# Paired swaps in a minibinder against a TonB C-terminal domain-containing protein

The target was a TonB C-terminal domain-containing protein from the Bacteroidota/Chlorobiota group.

Target sequence: MAKSIFLLFFSFFLFSSAYSQDVLKSAEQMPEPVGGLKAFYDYISANLKYPEDAKAKKIEGRVHVTFIVEADGSLSNVQVSKGLGSGCDEEAIRLIKSAPKWSAGKQGGSPVRVEVTRPITFKL

Starting binder: PSEEQKQKIREMMEMYKEKFEAFEKNAKKKIKSIEDPKDRKSYIVYLINMRGDYEFLQEKLQELLNQ

Predicted structure:
């Protein structure tokens, strides 16, 4: 029920289309985590290991992780586009690299590669 | 974006806000019903990240309005 507001978020990015390469920044159907945002953030909450340096310094915030959802739903090219430092960036990358598959984006009914950015929140 | 597109963005932001506020109201009730401390903590971390995702969405929509 509550997951529907975040599915609408993915649909919004159709208006910022970028068709210049093999990887789209917007598609008719945006990729989604299998099981929805709930499943994705359940995985995050169960697996996030707060870096000790960040904990000691009481660093909090959001790391923006940019990655490609491949046509087969696998996640690749995982990078931090806006960092927090003190080990949080590396932890966010680790979480995305180990995350469950997503459903692929689609354009014209065909699966396509789509670049997405997601926030990972660190809060003590 | 055109003025028509900006108006649709504002309507979308308001719709998301209303849905998220309803979600949080129900989530606060659910926290109180969770007896196991481990399960309650896990649900709280989940809520923290759901709020972070909502805030990220609102920030991106606002950026589009400012173009």
């Amino acid at each position: 029920m509550a997951k529907s507001i975040f599915l609408l978020f993915f649909s919004f990015f159709l208006f910022s289309s970028a068709y210049s390469q093999d990887v789209l920044k917007s598609a008719e159907q945006m990729p989604e985590p299998v099981g929805g945002l709930k499943a994705f953030y359940d995985y995050i909450s169960a697996n996030l290991k707060y870096p000790e340096d960040a904990k000691a310094k009481k660093i909090e915030g959001r790391v923006h992780v940019t990655f490609i959802v491949e046509a087969d739903g696998s996640l690749s090219n995982v990078q931090v586009s806006k960092g927090l430092g003190s080990g949080c960036d590396e932890e966010a990358i680790r979480l995305i690299k180990s995350a469950p598959k997503w459903s692929a984006g689609k354009q014209g009914g065909s699966p396509v590669r789509v670049e997405v950015t997601r926030p990972i929140t660190f809060k003590l | 974006p055109s003025e028509e597109q900006k108006q649709k963005i504002r309507e979308m932001m308001e719709m998301y806000k209303e849905k998220f506020e309803a979600f949080e109201k129900n989530a606060k009730k659910k926290i109180k019903s969770i007896e196991d401390p481990k399960d309650r903590k896990s649900y709280i971390v989940y809520l923290i990240n759901m709020r972070g995702d909502y805030e990220f969405l609102q920030e991106k929509l606002q950026e589009l309005l400012n173009q």

All structures and binding changes were predicted by a computational model, and none was measured.

(1) Bearing Y16S+E59R, the binder was predicted to bind far less strongly than the starting design. In helix 1, Y16 had packed against target I5 and hydrogen-bonded to the backbone of target F9. In helix 2, E59 had formed a salt bridge with target R62. The mutant could not be placed reliably, plausibly because serine removed a large contact surface and arginine set like charges together.

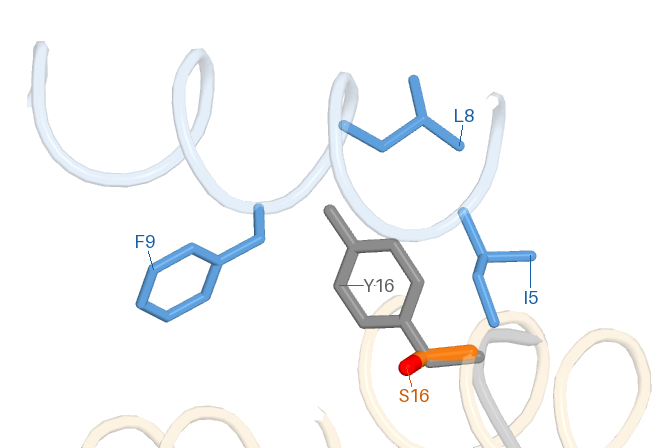
Y16S, overlaid on the earlier pose, near target I5, L8 and F9, with old side chains gray, new ones orange and target residues blue. Here and below, any dashes link polar atoms that lie close in one sampled model; the description keeps to bonds found in a majority of the models.

(2) Under Y54D+F56Y, predicted binding was worse. Both positions lay in helix 2, as did all later sites unless noted. Y56 kept the phenylalanine's contacts with target H64, T117 and P119, but D54 lost the tyrosine's packing against target F6. That lost aromatic contact may have outweighed new packing by binder Y43 on target K38 and binder D53 on target P119.

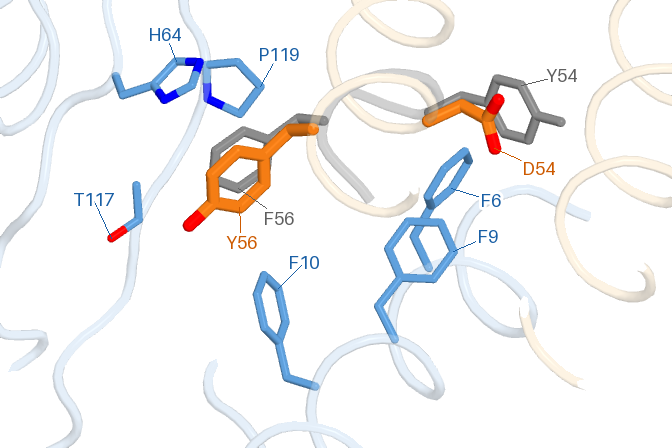
Y54D+F56Y with target F6, F9, F10, H64, T117 and P119.

(3) With Y46W+I48S, the binder's modelled hold loosened greatly. Y46 had rested against target K38 and Y41, and I48 against target T121 and K123. No dependable complex emerged. Tryptophan may have crowded the first site, or the small, polar serine may have left the second uncovered.

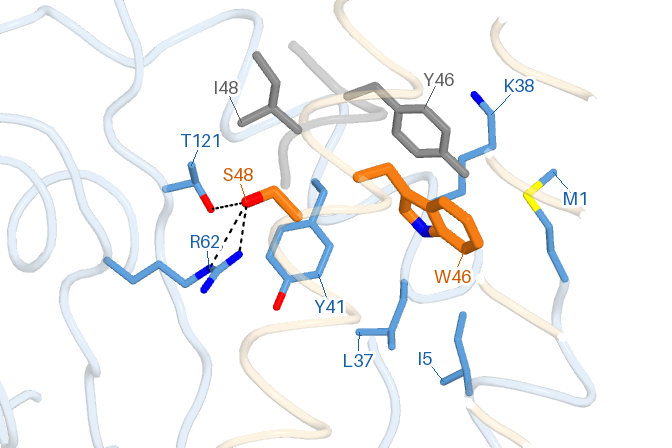
Y46W+I48S with target residues including K38, Y41 and T121.

(4) Our calculations indicated that F56S+L57K disfavored complex formation. S56 only grazed target H64 and P119, where the phenyl ring had covered both along with T117. Position 57 made no lasting target contact as either residue. The binder shifted and its Y43 met target K38, but this apparently did not make up for the missing ring.

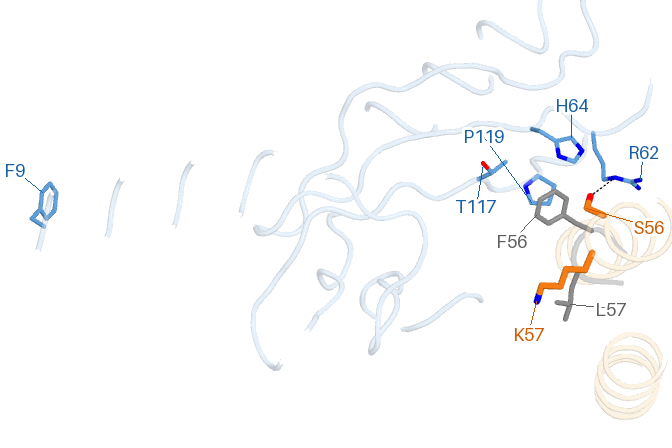
F56S+L57K with target residues including H64, T117 and P119.

(5) The D53F+E59Q mutant was a worse predicted binder than the current lead, still the starting design. D53 had hydrogen-bonded to target Y41 and paired with target R118. In a shifted pose, F53 instead packed against target L37, Y41, R118 and P119, while neutral Q59 lost contact with target R62. The wider packing seemingly did not repay the loss of a hydrogen bond and two salt bridges.

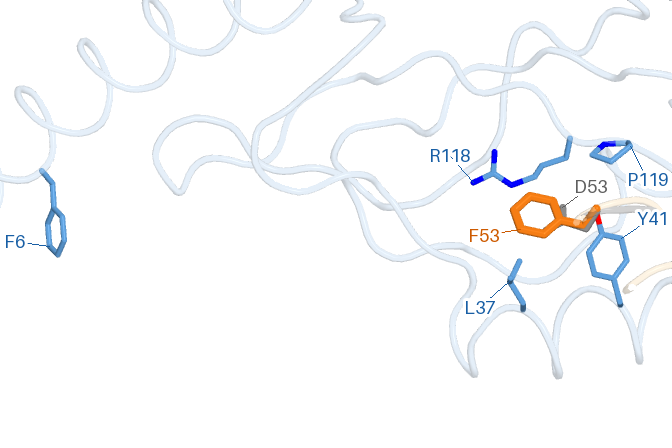
D53F with target F6, L37, Y41, R118 and P119.

(6) The swaps F20H+E55L gave a far looser computed hold. F20, in helix 1, had packed against target F6, and E55 had formed a second salt bridge to target R62. The model found no convincing pose. Histidine is more polar than phenylalanine and leucine cannot pair with a charge, so either swap could have been responsible.

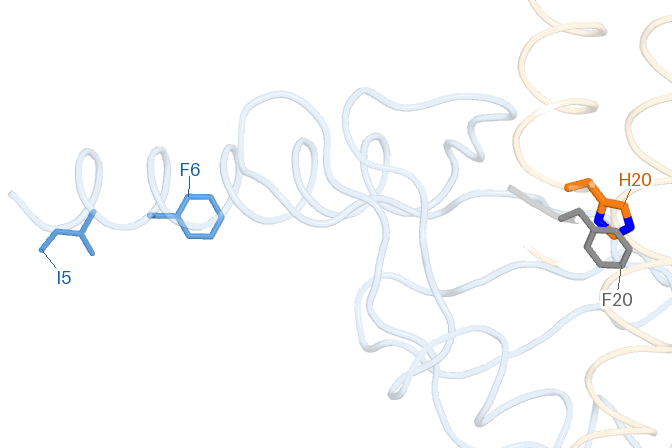
F20H with target I5 and F6.

(7) Bearing V45A+N49F, the binder was predicted to bind more strongly, and this mutant became the current lead. A45 retained only a trace of the valine's contact with target S45. N49 had touched target Y41 and hydrogen-bonded to the backbone of target T121. F49 gave up that bond but, in a shifted pose, packed against target Y41, I44, S45 and T121. Broader coverage between the target's helix and strand probably helped, although the swaps were not tested separately.

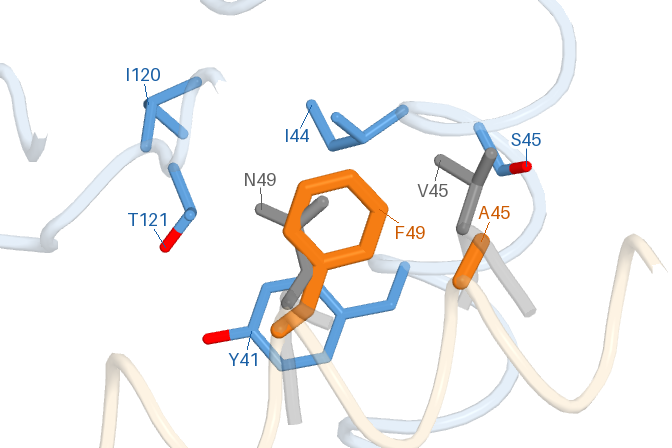
V45A+N49F with target Y41, I44, S45, I120 and T121.

(8) Under F49M+D53M, predicted binding was far worse than for the new lead. The swaps removed both the ring at 49 and the polar links from D53 to target Y41 and R118, and no reliable pose remained. Two flexible, nonpolar side chains may have left this region without an anchor.

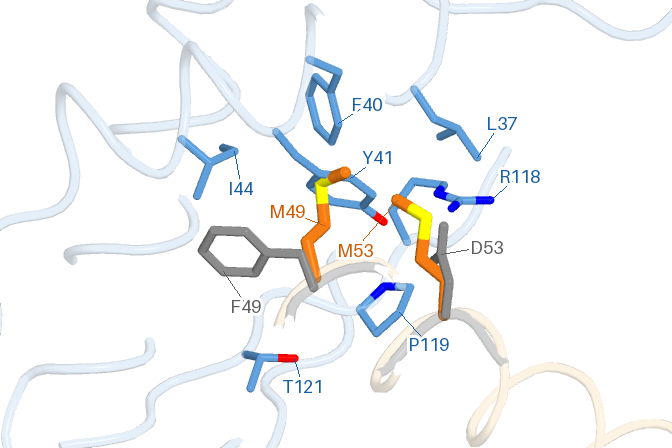
F49M+D53M, overlaid on the earlier pose, near target residues including Y41, I44, R118 and T121.

(9) With F56Y+E59M, the modelled hold loosened sharply, and the binder's position became uncertain. In the current lead, E59 bridged to both target R62 and K82, which methionine could not do. Y56 had preserved its contacts in mutant 2, but both mutants carrying it fared poorly, so the added hydroxyl could not be assumed harmless.

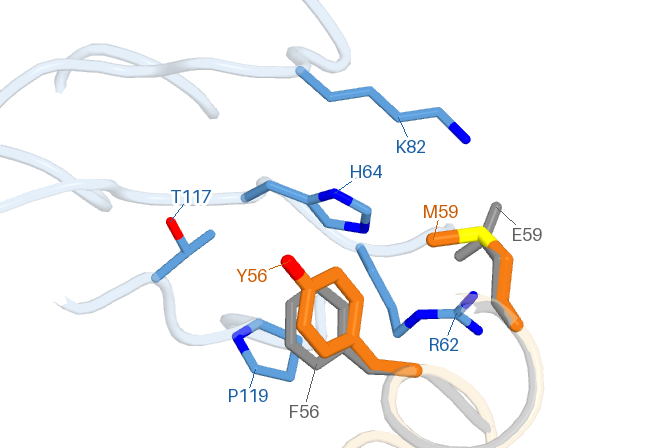
F56Y+E59M, overlaid on the earlier pose, near target R62, H64, K82, T117 and P119.

(10) Our calculations indicated that F49S+F56S strongly disfavored complex formation. One ring had covered the patch around target Y41 and I44, and the other the strand surface at target H64, T117 and P119. Serine was probably too short to span either, and no credible arrangement was found.

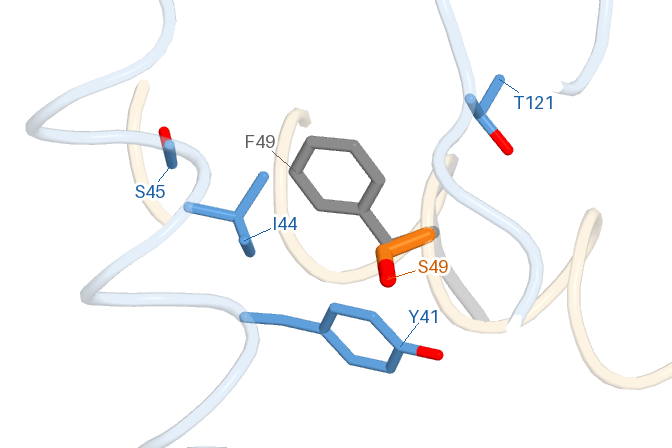
F49S, overlaid on the earlier pose, near target Y41, I44, S45 and T121.

(11) The Y46W+I48V mutant was a worse predicted binder than the current lead. W46 still packed against target K38 and Y41, and V48 against target T121 and K123. Because the partners were unchanged, the contacts did not explain the decline.

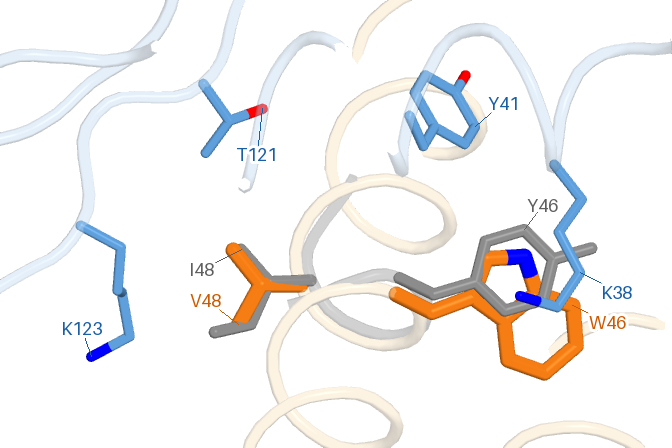
Y46W+I48V with target K38, Y41, T121 and K123.

(12) The swaps G52S+F56A produced a much looser computed hold, with no trustworthy pose. G52 had lightly touched target R62, P119 and T121, so a side chain there may have lacked room. Alanine also removed the ring that lay against target H64, T117 and P119.

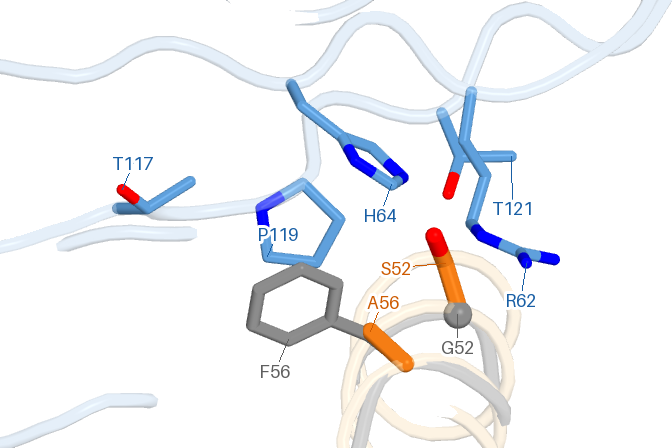
G52S+F56A, overlaid on the earlier pose, near target R62, H64, T117, P119 and T121.

(13) Bearing E59D+L64K, the binder was predicted to bind with essentially unchanged strength, and the lead was retained. The shorter D59 lost the salt bridges to target R62 and K82, while binder position 64 had no persistent contact before or after. Those bridges thus appeared dispensable here, at least while a negative charge remained nearby.

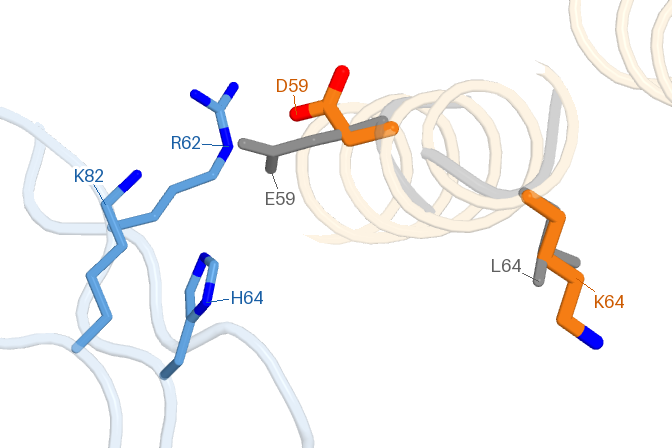
E59D+L64K with target R62, H64 and K82.

(14) Under A45Q+E59R, predicted binding was far worse, and the complex could not be modelled with confidence. Glutamine added bulk where A45 had just brushed target S45. As in mutant 1, R59 put a positive charge at a position facing basic target residues, here R62 and K82. Repulsion would account for both results, though this swap was never isolated.

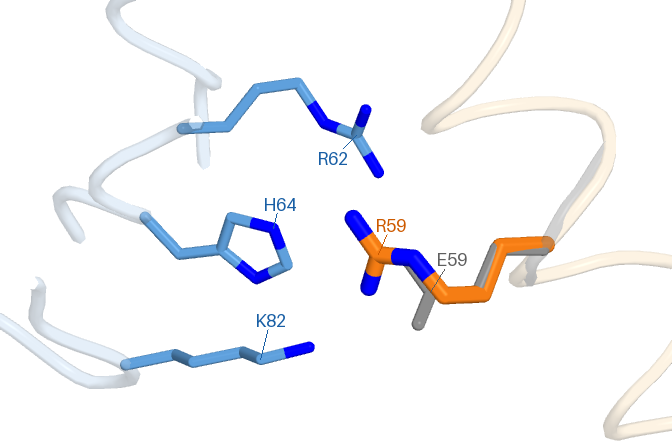
E59R, overlaid on the earlier pose, near target R62, H64 and K82.

(15) With F49Q+D53M, the modelled hold tightened greatly, and this mutant became the current lead. Q49 kept the packing against target Y41, I44, S45 and T121 and restored the hydrogen bond to the T121 backbone. M53 exchanged the aspartate's polar links for packing against target Y41, R118 and P119, and binder Y46 gained contact with target D42. Mutant 8 differed only in having methionine at 49, so glutamine was decisive between the two, probably by combining reach with a hydrogen-bonding amide. The contribution of M53 itself remained unresolved.

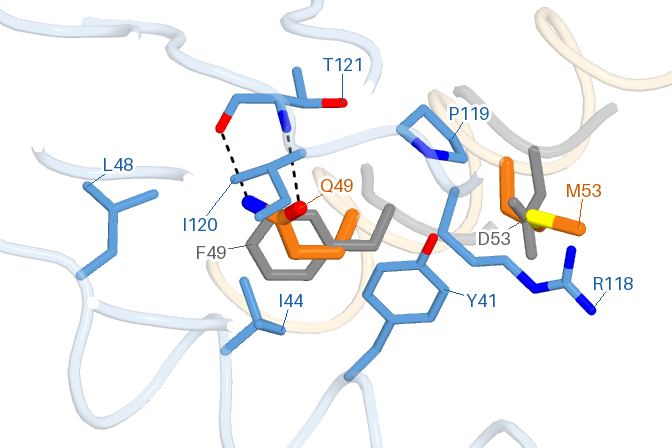
F49Q+D53M with target residues including Y41, I44, R118, P119 and T121.

(16) Our calculations indicated that Y46R+M53W strongly disfavored complex formation relative to the new lead. R46 formed a salt bridge with target D42 but lost the tyrosine's packing against target K38 and Y41. W53 lay against target L37 and Y41 and no longer touched R118 or P119. One new charge pair apparently could not replace packing lost on both helix and strand.

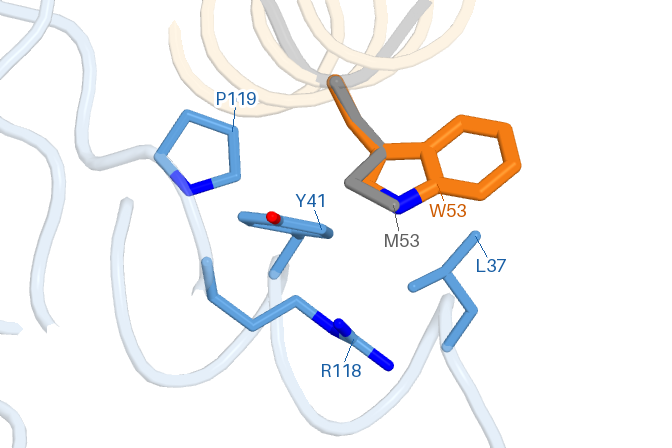
Y46R's partner swap, M53W, with target L37, Y41, R118 and P119.

(17) The E55K+E59D mutant was a far worse predicted binder than the current lead. K55 lost the salt bridge to target R62 and hardly contacted it, while D59 paired with R62 but not with target K82. Since E59D had been tolerated in mutant 13, on an earlier lead, charge reversal at 55 was the likelier cause.

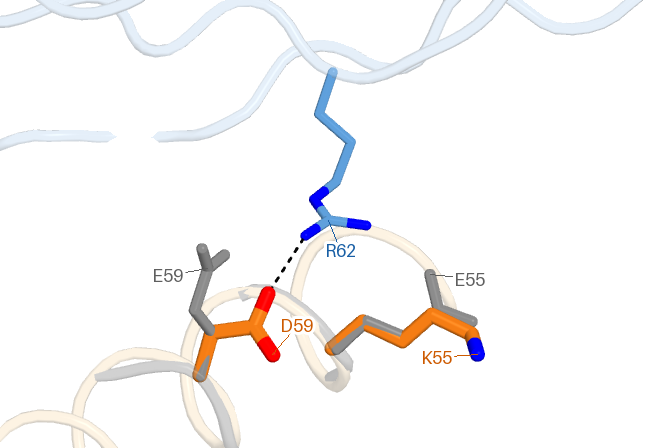
E55K+E59D near target R62, with the earlier binder overlaid on the new pose.

(18) The swaps Q49M+M53T left the computed hold far looser, and no well-defined complex was obtained. Methionine could not supply the glutamine's hydrogen bond to the target T121 backbone, echoing mutant 8. The short, branched threonine was probably also unable to span target Y41, R118 and P119.

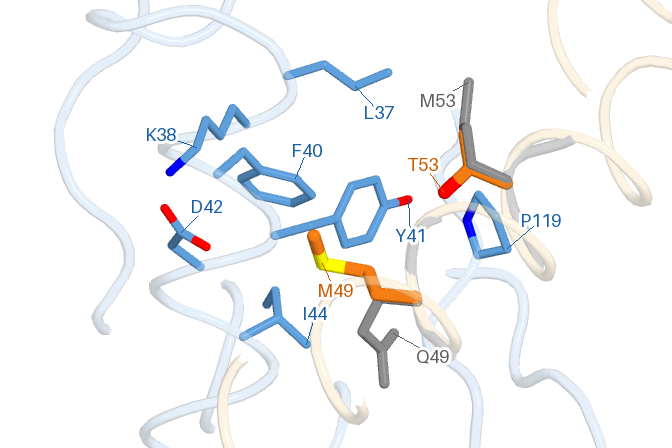
Q49M+M53T, overlaid on the earlier pose, near target residues including Y41, I44 and P119.

The best design overall was mutant 15, which carried V45A+N49Q+D53M relative to the start. It had a confidently modelled interface and was predicted to bind far better than the starting design.

Final binder: PSEEQKQKIREMMEMYKEKFEAFEKNAKKKIKSIEDPKDRKSYIAYLIQMRGMYEFLQEKLQELLNQ

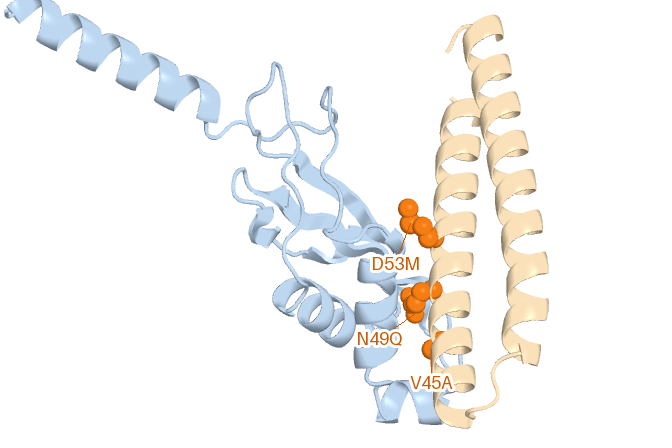
The final complex, with the target pale blue, the binder pale orange and side chains that differ from the start as orange spheres.

The predictions favored a binder whose helix 2 covered both the target helix around Y41 and the strand from T117 to T121. At binder position 49 they favored glutamine, which packed against both and hydrogen-bonded to the target backbone, accompanied by flexible methionine at 53. Binder Y46 and M50 supplied aromatic and nonpolar packing around target Y41, I48 covered target T121 and K123, and F56 covered target H64, T117 and P119. Acidic side chains at binder 55 and 59 suited the basic patch at target R62 and K82, with some latitude in length at 59. The lead also had small residues at 45 and 52.

Although every swap was tested in a pair, the predictions argued against positive or neutral side chains at binder 55 and 59, small residues at 56, methionine or serine at 49, large rings at 53, and replacing Y46 or shortening I48.